Interviewer: The starting design is a 94-residue minibinder against peptide methionine sulfoxide reductase MsrB.

Target: MSDLTSPKVNKSDADWREQLTPEQYHILREHGTERPFTGPYWNSTEKGLYRCAACDEPLFLSDTKFDAGCGWPSYFEPVKPGAVTEHRDSTHGMVRTEIRCANCGGHLGHVFPDGPPPTGLRYCINGHSMVFEPV

Starting design: GRLRRQRQRHQQGRRLRYGPLTRAQRQTISADAIVAVIAILKAPDSSSEANIKKLDALLEEMMELLDYDIPPLIASFLNPVMDKIEDKLDAHDQ

A model of the two together, with the target as the first chain:
């Protein structure tokens, strides 16, 4: 049973390193950011479901995906309320809102207020933090 | 088929299980239903009687969501999923 202040899935760093590829670990556990246009999914248009690469929890539906022109997969809304958590991030001399998987705490990316209707939000997500399941 | 009969029964005055819902509540219900359908369709025993019964129940829930004029974007995603459920149920009835 998880509580309100911690993820439902907790593993040691060693266990995550064993489960995840080096790219996935760097993104999800070390708060890395893939270079733009180099990861998966930034130009994908296929219908389906994007799940957390670490814990398989549903995160985004393809219906909320849009081309932001930024080189990362971008969504205007998570799959449902509570699928992700928001955290203040002041690294690199900037203040941004970090997005993590609510189930395992893995770093996904950031959210910005410059997205399209209906939310006005842009969830800019590292492709290596997710796996795609076609419908 | 079975889907048509369920839709007709639903439309003929069966009290909807979901009363007035917020957008967030509809989003959660539709997302959970979509995830559940995908899981059943991928299972090795997807055509088992237990799983067909689950698909029936999920179809009923999805039809109820459409009766609440859910957002067009979500509806466009749900319709193809409902078509896949209908194809599976029709194959089982044959």
């Amino acid at each position: 049973m998880s509580d309100l202040t911690s993820p439902k899935v907790n593993k040691s760093d060693a266990d995550w390193r064993e489960q995840l590829t080096p790219e996935q670990y760097h993104i999800l556990r070390e708060h890395g950011t893939e270079r733009p246009f180099t990861g998966p999914y930034w130009n994908s248009t296929e219908k389906g479901l994007y799940r957390c690469a670490a814990c398989d929890e549903p995160l985004f539906l393809s219906d909320t995906k849009f081309d932001a022109g930024c080189g990362w997969p971008s969504y205007f809304e998570p799959v449902k309320p509570g699928a992700v958590t928001e955290h203040r991030d002041s690294t690199h001399g900037m203040v941004r809102t970090e997005i993590r998987c609510a189930n395992c705490g893995g770093h996904l990316g950031h959210v910005f207020p410059d997205g399209p209707p209906p939310t006005g939000l842009r969830y800019c997500i590292n492709g290596h933090s997710m796996v795609f399941e076609p419908v | 088929g079975r889907l048509r009969r369920q839709r007709q029964r639903h439309q003929q005055g069966r009290r909807l299980r979901y009363g007035p819902l917020t957008r967030a509540q509809r989003q959660t219900i539709s997302a959970d239903a979509i995830v559940a359908v995908i899981a059943i369709l991928k299972a090795p025993d997807s055509s088992s009687e237990a799983n067909i019964k689950k698909l029936d129940a999920l179809l009923e829930e999805m039809m109820e969501l459409l009766d609440y004029d859910i957002p067009p974007l979500i509806a466009s995603f749900l319709n193809p999923v409902m078509d896949k459920i209908e194809d599976k149920l029709d194959a089982h009835d044959q």

How does it sit?

Designer: Every structure and outcome here is computed from modelled complexes, not measured. On binder helix 2, Arg23 and Gln27 meet target Glu77, Asp32 pairs with target Lys80, and Lys42 with target Glu133, while Ala31, Val35 and Ile38 supply nonpolar packing. On binder helix 4, Leu73, Phe77 and Lys84 cover a patch that includes target Leu61, Asp63, Phe76 and Val135.

Interviewer: Binder proline 80, on helix 4, has no lasting target contact. Does the mutation proline 80 to histidine hurt or help binding?

Designer: It is predicted to help greatly, and becomes the running best. His80 rests against target Lys47 and Val135 and hydrogen-bonds to the latter's backbone. Removing proline may also steady the helix.

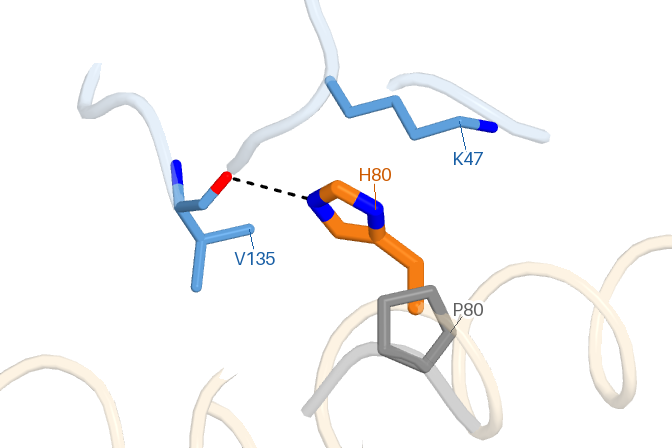
Proline 80 (gray) to histidine (orange), with target Lys47 and Val135 in blue. The close-ups each come from a single predicted structure, whose polar contacts are dashed; only those that persist from model to model count as bonds in the text.

Interviewer: Binder Lys42 lies against target Glu133 and hydrogen-bonds to the target's Pro134 backbone. Estimate whether lysine 42 to glutamine improves, impairs or maintains binding.

Designer: It likely impairs it severely. No reliable pose is predicted, perhaps because a shorter, neutral side chain suits the acidic target Glu133 poorly.

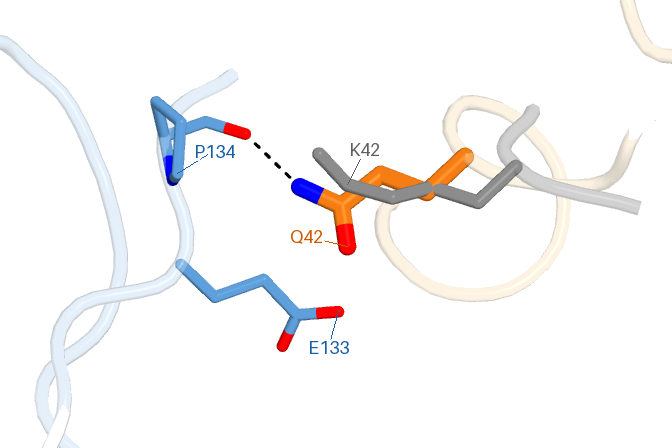
Lysine 42 to glutamine, with target Glu133 and Pro134.

Interviewer: Binder Ala24 grazes target Pro81, while binder Phe77 contacts target Gly48, Leu61, Asp63 and Val135. Does alanine 24 to threonine with phenylalanine 77 to leucine raise, lower or preserve binding?

Designer: It lowers predicted binding sharply. Thr24 still only grazes, and Leu77 reaches target Lys47 but loses Gly48 and Val135. Leucine probably covers less surface than the ring, though neither mutation is isolated.

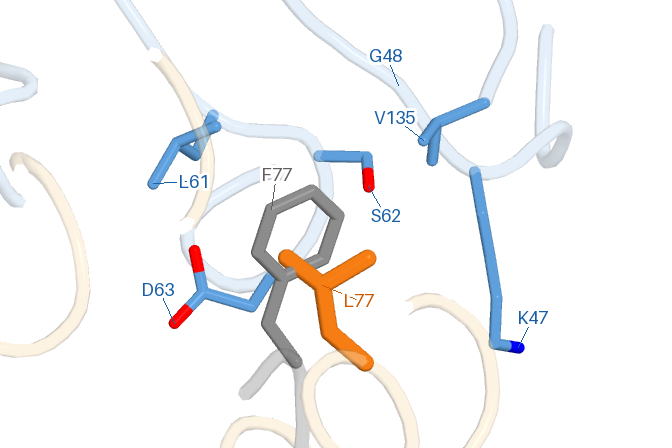
Phenylalanine 77 to leucine, with target Lys47, Gly48, Leu61, Asp63 and Val135.

Interviewer: Binder Arg23 forms a salt bridge with target Glu77, and binder His80 touches target Lys47 and Val135. Does arginine 23 to histidine plus histidine 80 to aspartate make a weaker or stronger partner?

Designer: Much weaker, the prediction suggests, with no dependable pose. Losing the salt bridge and losing the ring's packing could both contribute.

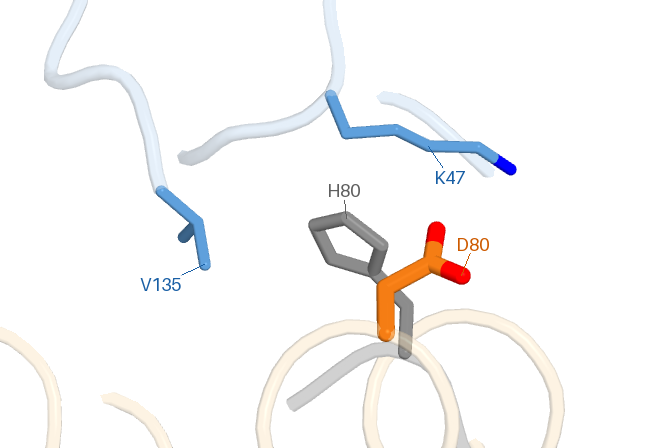
Histidine 80 to aspartate, beside target Lys47 and Val135.

Interviewer: Binder Ala31 touches target Lys80, and binder Phe77 covers the patch around target Leu61. Is the binder improved by alanine 31 to tyrosine with phenylalanine 77 to leucine?

Designer: It appears not; predicted binding worsens greatly, and the placement is uncertain. Tyrosine may crowd a tight spot while leucine underfills another.

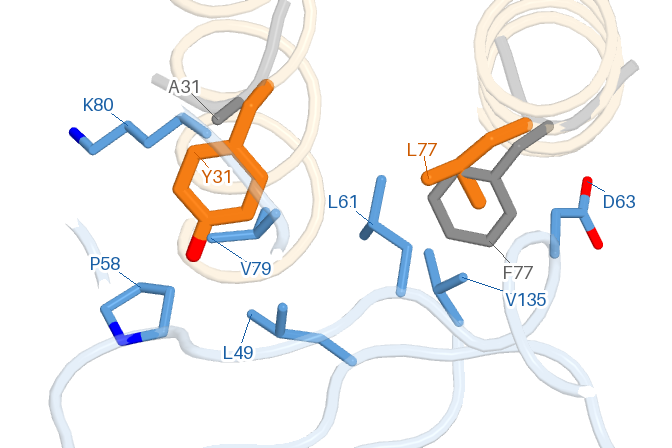
Alanine 31 to tyrosine and phenylalanine 77 to leucine, overlaid on the earlier pose, with target Leu61, Asp63, Val79 and Lys80.

Interviewer: Binder Arg23 and Lys42 meet target Glu77 and Glu133, respectively. Does arginine 23 to glutamine with lysine 42 to tyrosine hurt or help?

Designer: It is predicted to hurt badly, and no convincing complex emerges. Two positive charges facing acidic residues disappear, which plausibly matters.

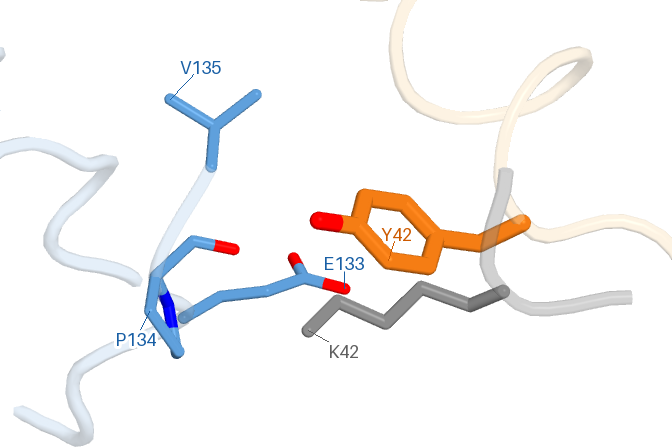
Lysine 42 to tyrosine, overlaid on the earlier pose, with target Glu133, Pro134 and Val135.

Interviewer: On binder helix 4, Ile74 skims target Glu77, and Asn79 has no regular partner. What is your estimate for isoleucine 74 to methionine with asparagine 79 to aspartate?

Designer: Binding is expected to improve, and both join His80 in the running best. Met74 settles against target Asp63, while Asp79 still has no steady contact. Methionine's flexible reach may help, but the credit cannot be divided.

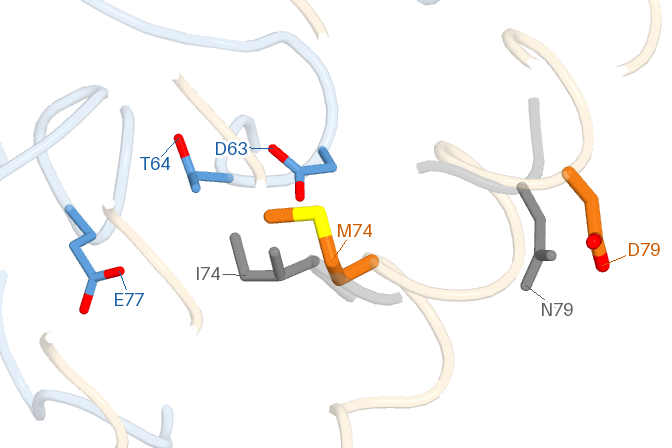
Isoleucine 74 to methionine and asparagine 79 to aspartate, with target Asp63, Thr64 and Glu77.

Interviewer: Binder Asp32 pairs with target Lys80, and binder Ile38 touches target Leu49, Glu133 and Val135. Does aspartate 32 to lysine with isoleucine 38 to valine raise, lower or preserve binding?

Designer: It lowers it in the model. Lys32 hardly reaches target Lys80, and Val38 keeps only target Glu133. Charge reversal and thinner packing are both plausible causes.

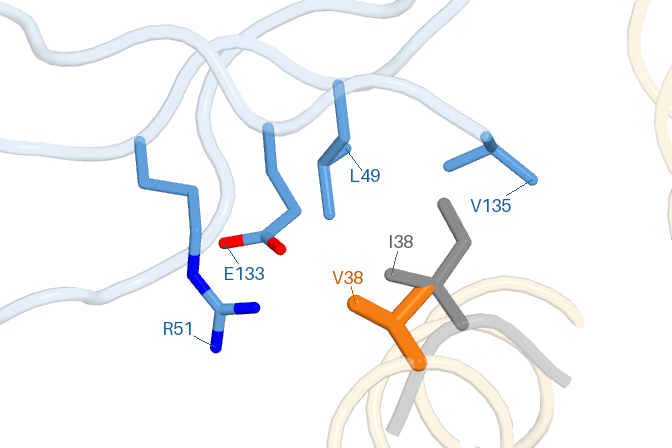
Isoleucine 38 to valine, with target Leu49, Arg51, Glu133 and Val135.

Interviewer: Binder Leu73 now only brushes target Asp63. Does leucine 73 to alanine make a weaker or stronger partner?

Designer: Far weaker, by prediction. Ala73 touches target Phe76, so its own contacts do not explain the drop. Neighbouring contacts rearrange, suggesting that leucine helps seat helix 4.

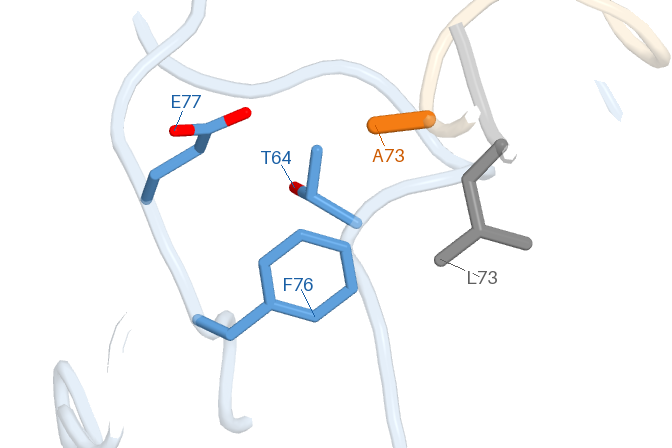
Leucine 73 to alanine, with the earlier binder overlaid on the new pose beside target Thr64, Phe76 and Glu77.

Interviewer: Binder Arg23 meets target Glu77 and Pro118; binder Phe77 now spans target Lys47, Gly48, Leu61, Asp63 and Val135. Is the binder improved by arginine 23 to asparagine with phenylalanine 77 to aspartate?

Designer: It appears not; computed binding worsens. Asn23 makes no lasting contact. Asp77 hydrogen-bonds to target Ser62 but brings negative charge close to target Asp63, probably a poor exchange for the ring.

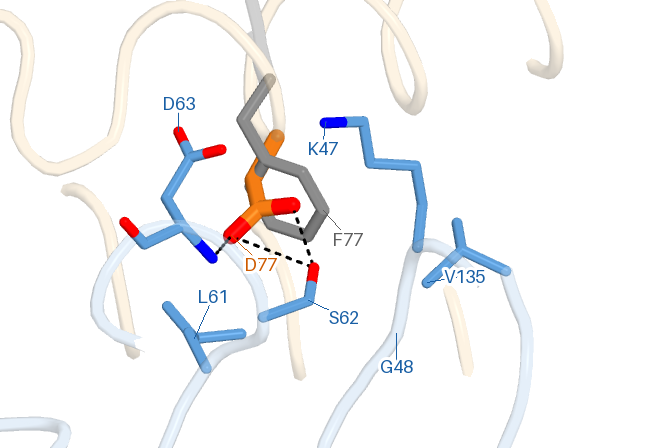
Phenylalanine 77 to aspartate, with target Leu61, Ser62 and Asp63.

Interviewer: Binder Ile38 and Phe77 touch target Leu49 and Leu61, respectively, and share target Val135. Does isoleucine 38 to alanine with phenylalanine 77 to tyrosine hurt or help?

Designer: It hurts predicted binding. Ala38 retains only target Val135, which Tyr77 gives up while hydrogen-bonding to the target's Gly48 backbone. The lost packing may outweigh that bond.

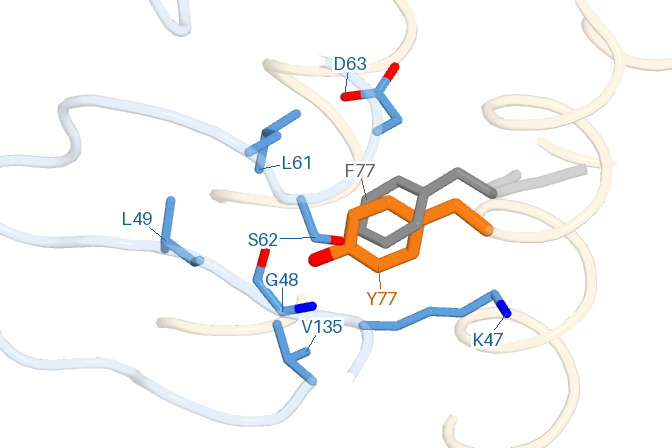
Phenylalanine 77 to tyrosine, with target Lys47, Gly48, Leu61 and Val135.

Interviewer: Binder Ala31 rests on target Val79, and binder Phe77 stretches from target Lys47 to Asp63. Estimate the effect of alanine 31 to glycine with phenylalanine 77 to isoleucine.

Designer: A large impairment is predicted. Gly31 scarcely reaches target Val79, and Ile77 keeps just target Leu61 and Asp63. Both offer less packing surface, and glycine may loosen the helix.

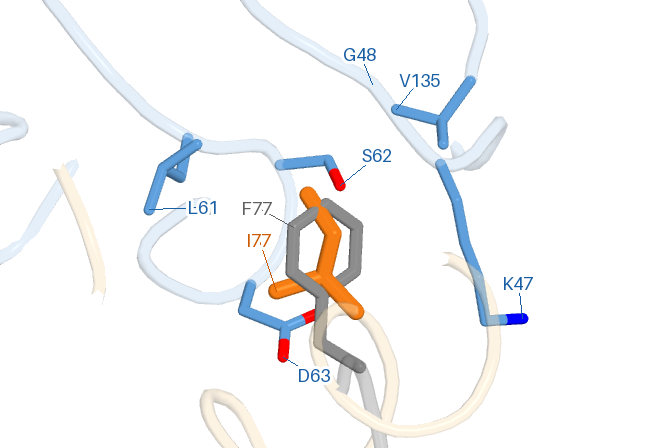
Phenylalanine 77 to isoleucine, with target Lys47, Leu61, Asp63 and Val135.

Interviewer: Binder Gln27 hydrogen-bonds along the target loop from Glu77 to Val79, and binder Met74 touches target Asp63. Does glutamine 27 to arginine with methionine 74 to tyrosine raise, lower or preserve binding?

Designer: It raises predicted binding, and both enter the running best. Arg27 forms salt bridges with target Asp63 and Glu77, while Tyr74 lies against target Phe76 and hydrogen-bonds to target Glu77. Binder Arg23 loses its bridge, but a long, positive side chain reaching both acids plausibly compensates.

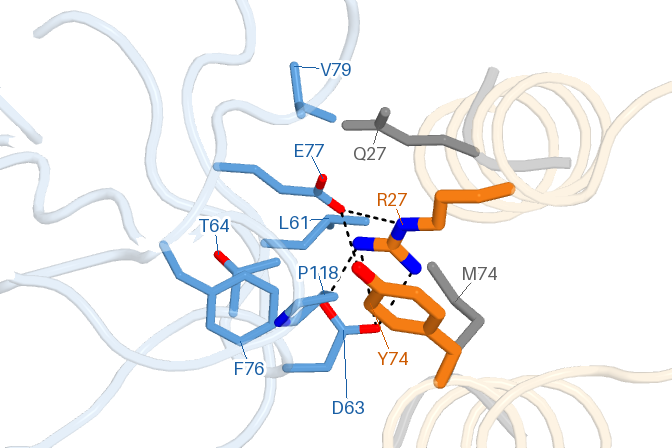
Glutamine 27 to arginine and methionine 74 to tyrosine, with target Asp63, Phe76 and Glu77.

Interviewer: Binder Tyr74 holds target Phe76 and Glu77, and binder Phe77 still covers the target's Leu61 patch. Does tyrosine 74 to histidine with phenylalanine 77 to threonine make a weaker or stronger partner?

Designer: Weaker, the model suggests, and the pose shifts. His74 contacts target Leu61 and Asp63, Thr77 hydrogen-bonds to target Ser62 and Asp63, and binder Arg27 loses its bridge to that aspartate. The smaller side chains may seat the helix differently.

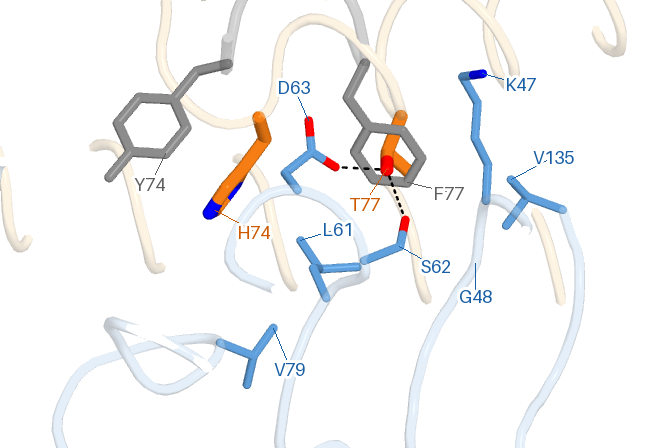
Tyrosine 74 to histidine and phenylalanine 77 to threonine, with target Leu61, Ser62, Asp63 and Val135.

Interviewer: Binder Arg27 bridges target Asp63 and Glu77. Is the binder improved by arginine 27 to glutamine alone?

Designer: It appears not; predicted binding falls steeply. Gln27 hydrogen-bonds to target Glu77 but cannot form salt bridges, and binder Tyr74 leaves target Phe76. This trial isolates arginine and suggests its charge and reach matter, at least alongside Tyr74.

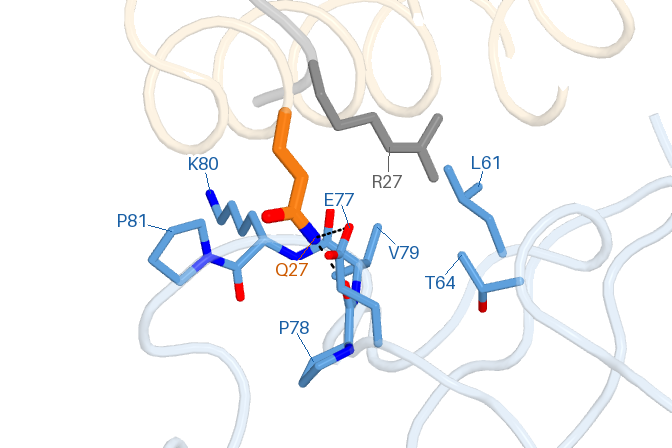
Arginine 27 to glutamine, with target Glu77, Pro78, Lys80 and Pro81.

Interviewer: Binder Arg27 pairs with those same acids, and binder Leu73 now leans on target Phe76. Does arginine 27 to glutamine with leucine 73 to alanine hurt or help?

Designer: It is predicted to hurt greatly. Gln27 hydrogen-bonds to target Glu77, and Ala73 merely skims target Asp63. Each mutation also fares poorly alone, so both probably contribute.

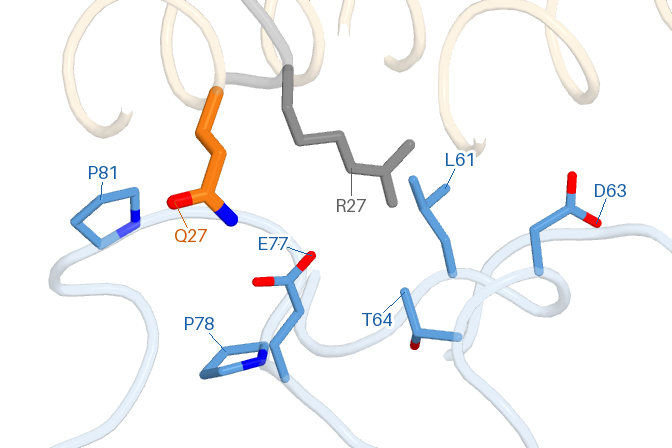
Arginine 27 to glutamine, with target Asp63, Glu77 and Pro81.

Interviewer: Binder Val35 touches target Leu49 and Pro58, and binder Phe77 reaches across target Gly48, Leu61 and Val135. Estimate the effect of valine 35 to isoleucine with phenylalanine 77 to tyrosine.

Designer: Binding is expected to suffer severely. Ile35 keeps the same partners, while Tyr77 again bonds to the target's Gly48 backbone and loses target Val135. The hydroxyl may displace the ring, though the contacts hardly explain so large a drop.

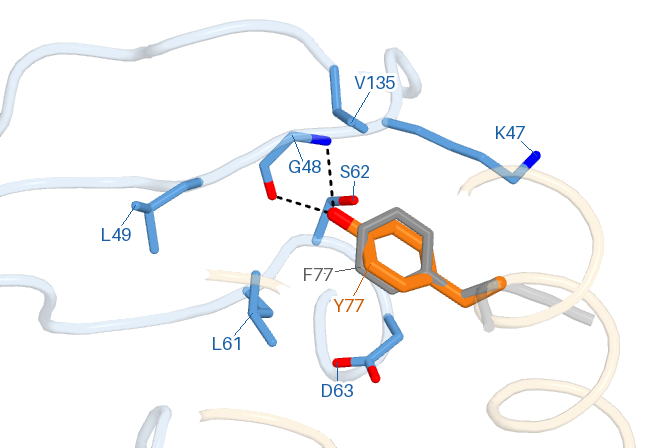
Phenylalanine 77 to tyrosine, with target Gly48, Leu61, Asp63 and Val135.

Interviewer: Binder Arg27 pairs with target Asp63 and Glu77, and binder Asp32 with target Lys80. Does arginine 27 to tyrosine with aspartate 32 to tyrosine raise, lower or preserve binding?

Designer: It lowers computed binding drastically, leaving no trustworthy pose. Bulky, neutral rings presumably cannot replace those charge pairs.

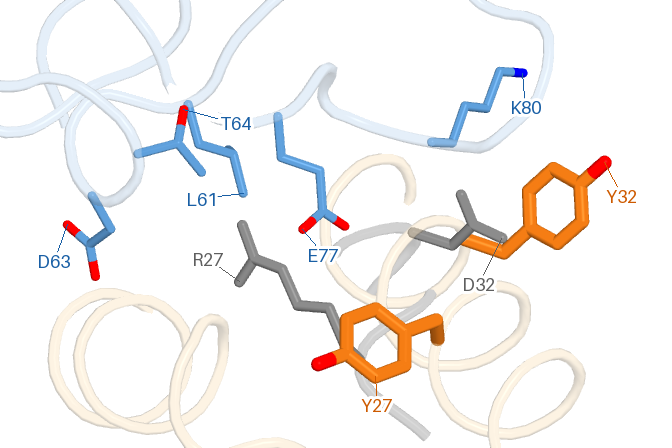
Arginine 27 to tyrosine and aspartate 32 to tyrosine, with target Asp63, Glu77 and Lys80.

Interviewer: Which design ranks best overall?

Designer: The one carrying Arg27, Tyr74, Asp79 and His80. It ranks far above the start, with a confidently predicted interface.

Final design: GRLRRQRQRHQQGRRLRYGPLTRAQRRTISADAIVAVIAILKAPDSSSEANIKKLDALLEEMMELLDYDIPPLYASFLDHVMDKIEDKLDAHDQ

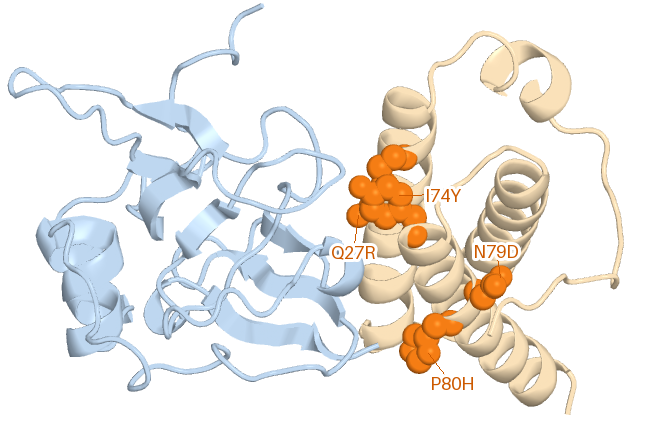
The final complex, with the target pale blue, the binder pale orange and side chains that differ from the start as orange spheres.

Interviewer: What does this target want from a binder?

Designer: The predictions favor complementary charges on helix 2: Arg27 between target Asp63 and Glu77, Lys42 beside target Glu133 and, less certainly, Asp32 facing target Lys80. They also lean toward a small Ala31, with nonpolar Val35 and Ile38 over target Leu49.

On helix 4, they favor His80 against target Lys47 and Val135, leucine's bulk at 73, and Phe77 across the target's Leu61 patch. Every replacement of Phe77 ranks lower, though always alongside another mutation. Binder Tyr74 fits against target Phe76, but neither it nor Asp79 is shown to help alone. The predictions argue against neutralizing binder positions 27 or 42, shrinking the packing side chains, or trading the phenyl ring's broad contact for hydrogen bonds.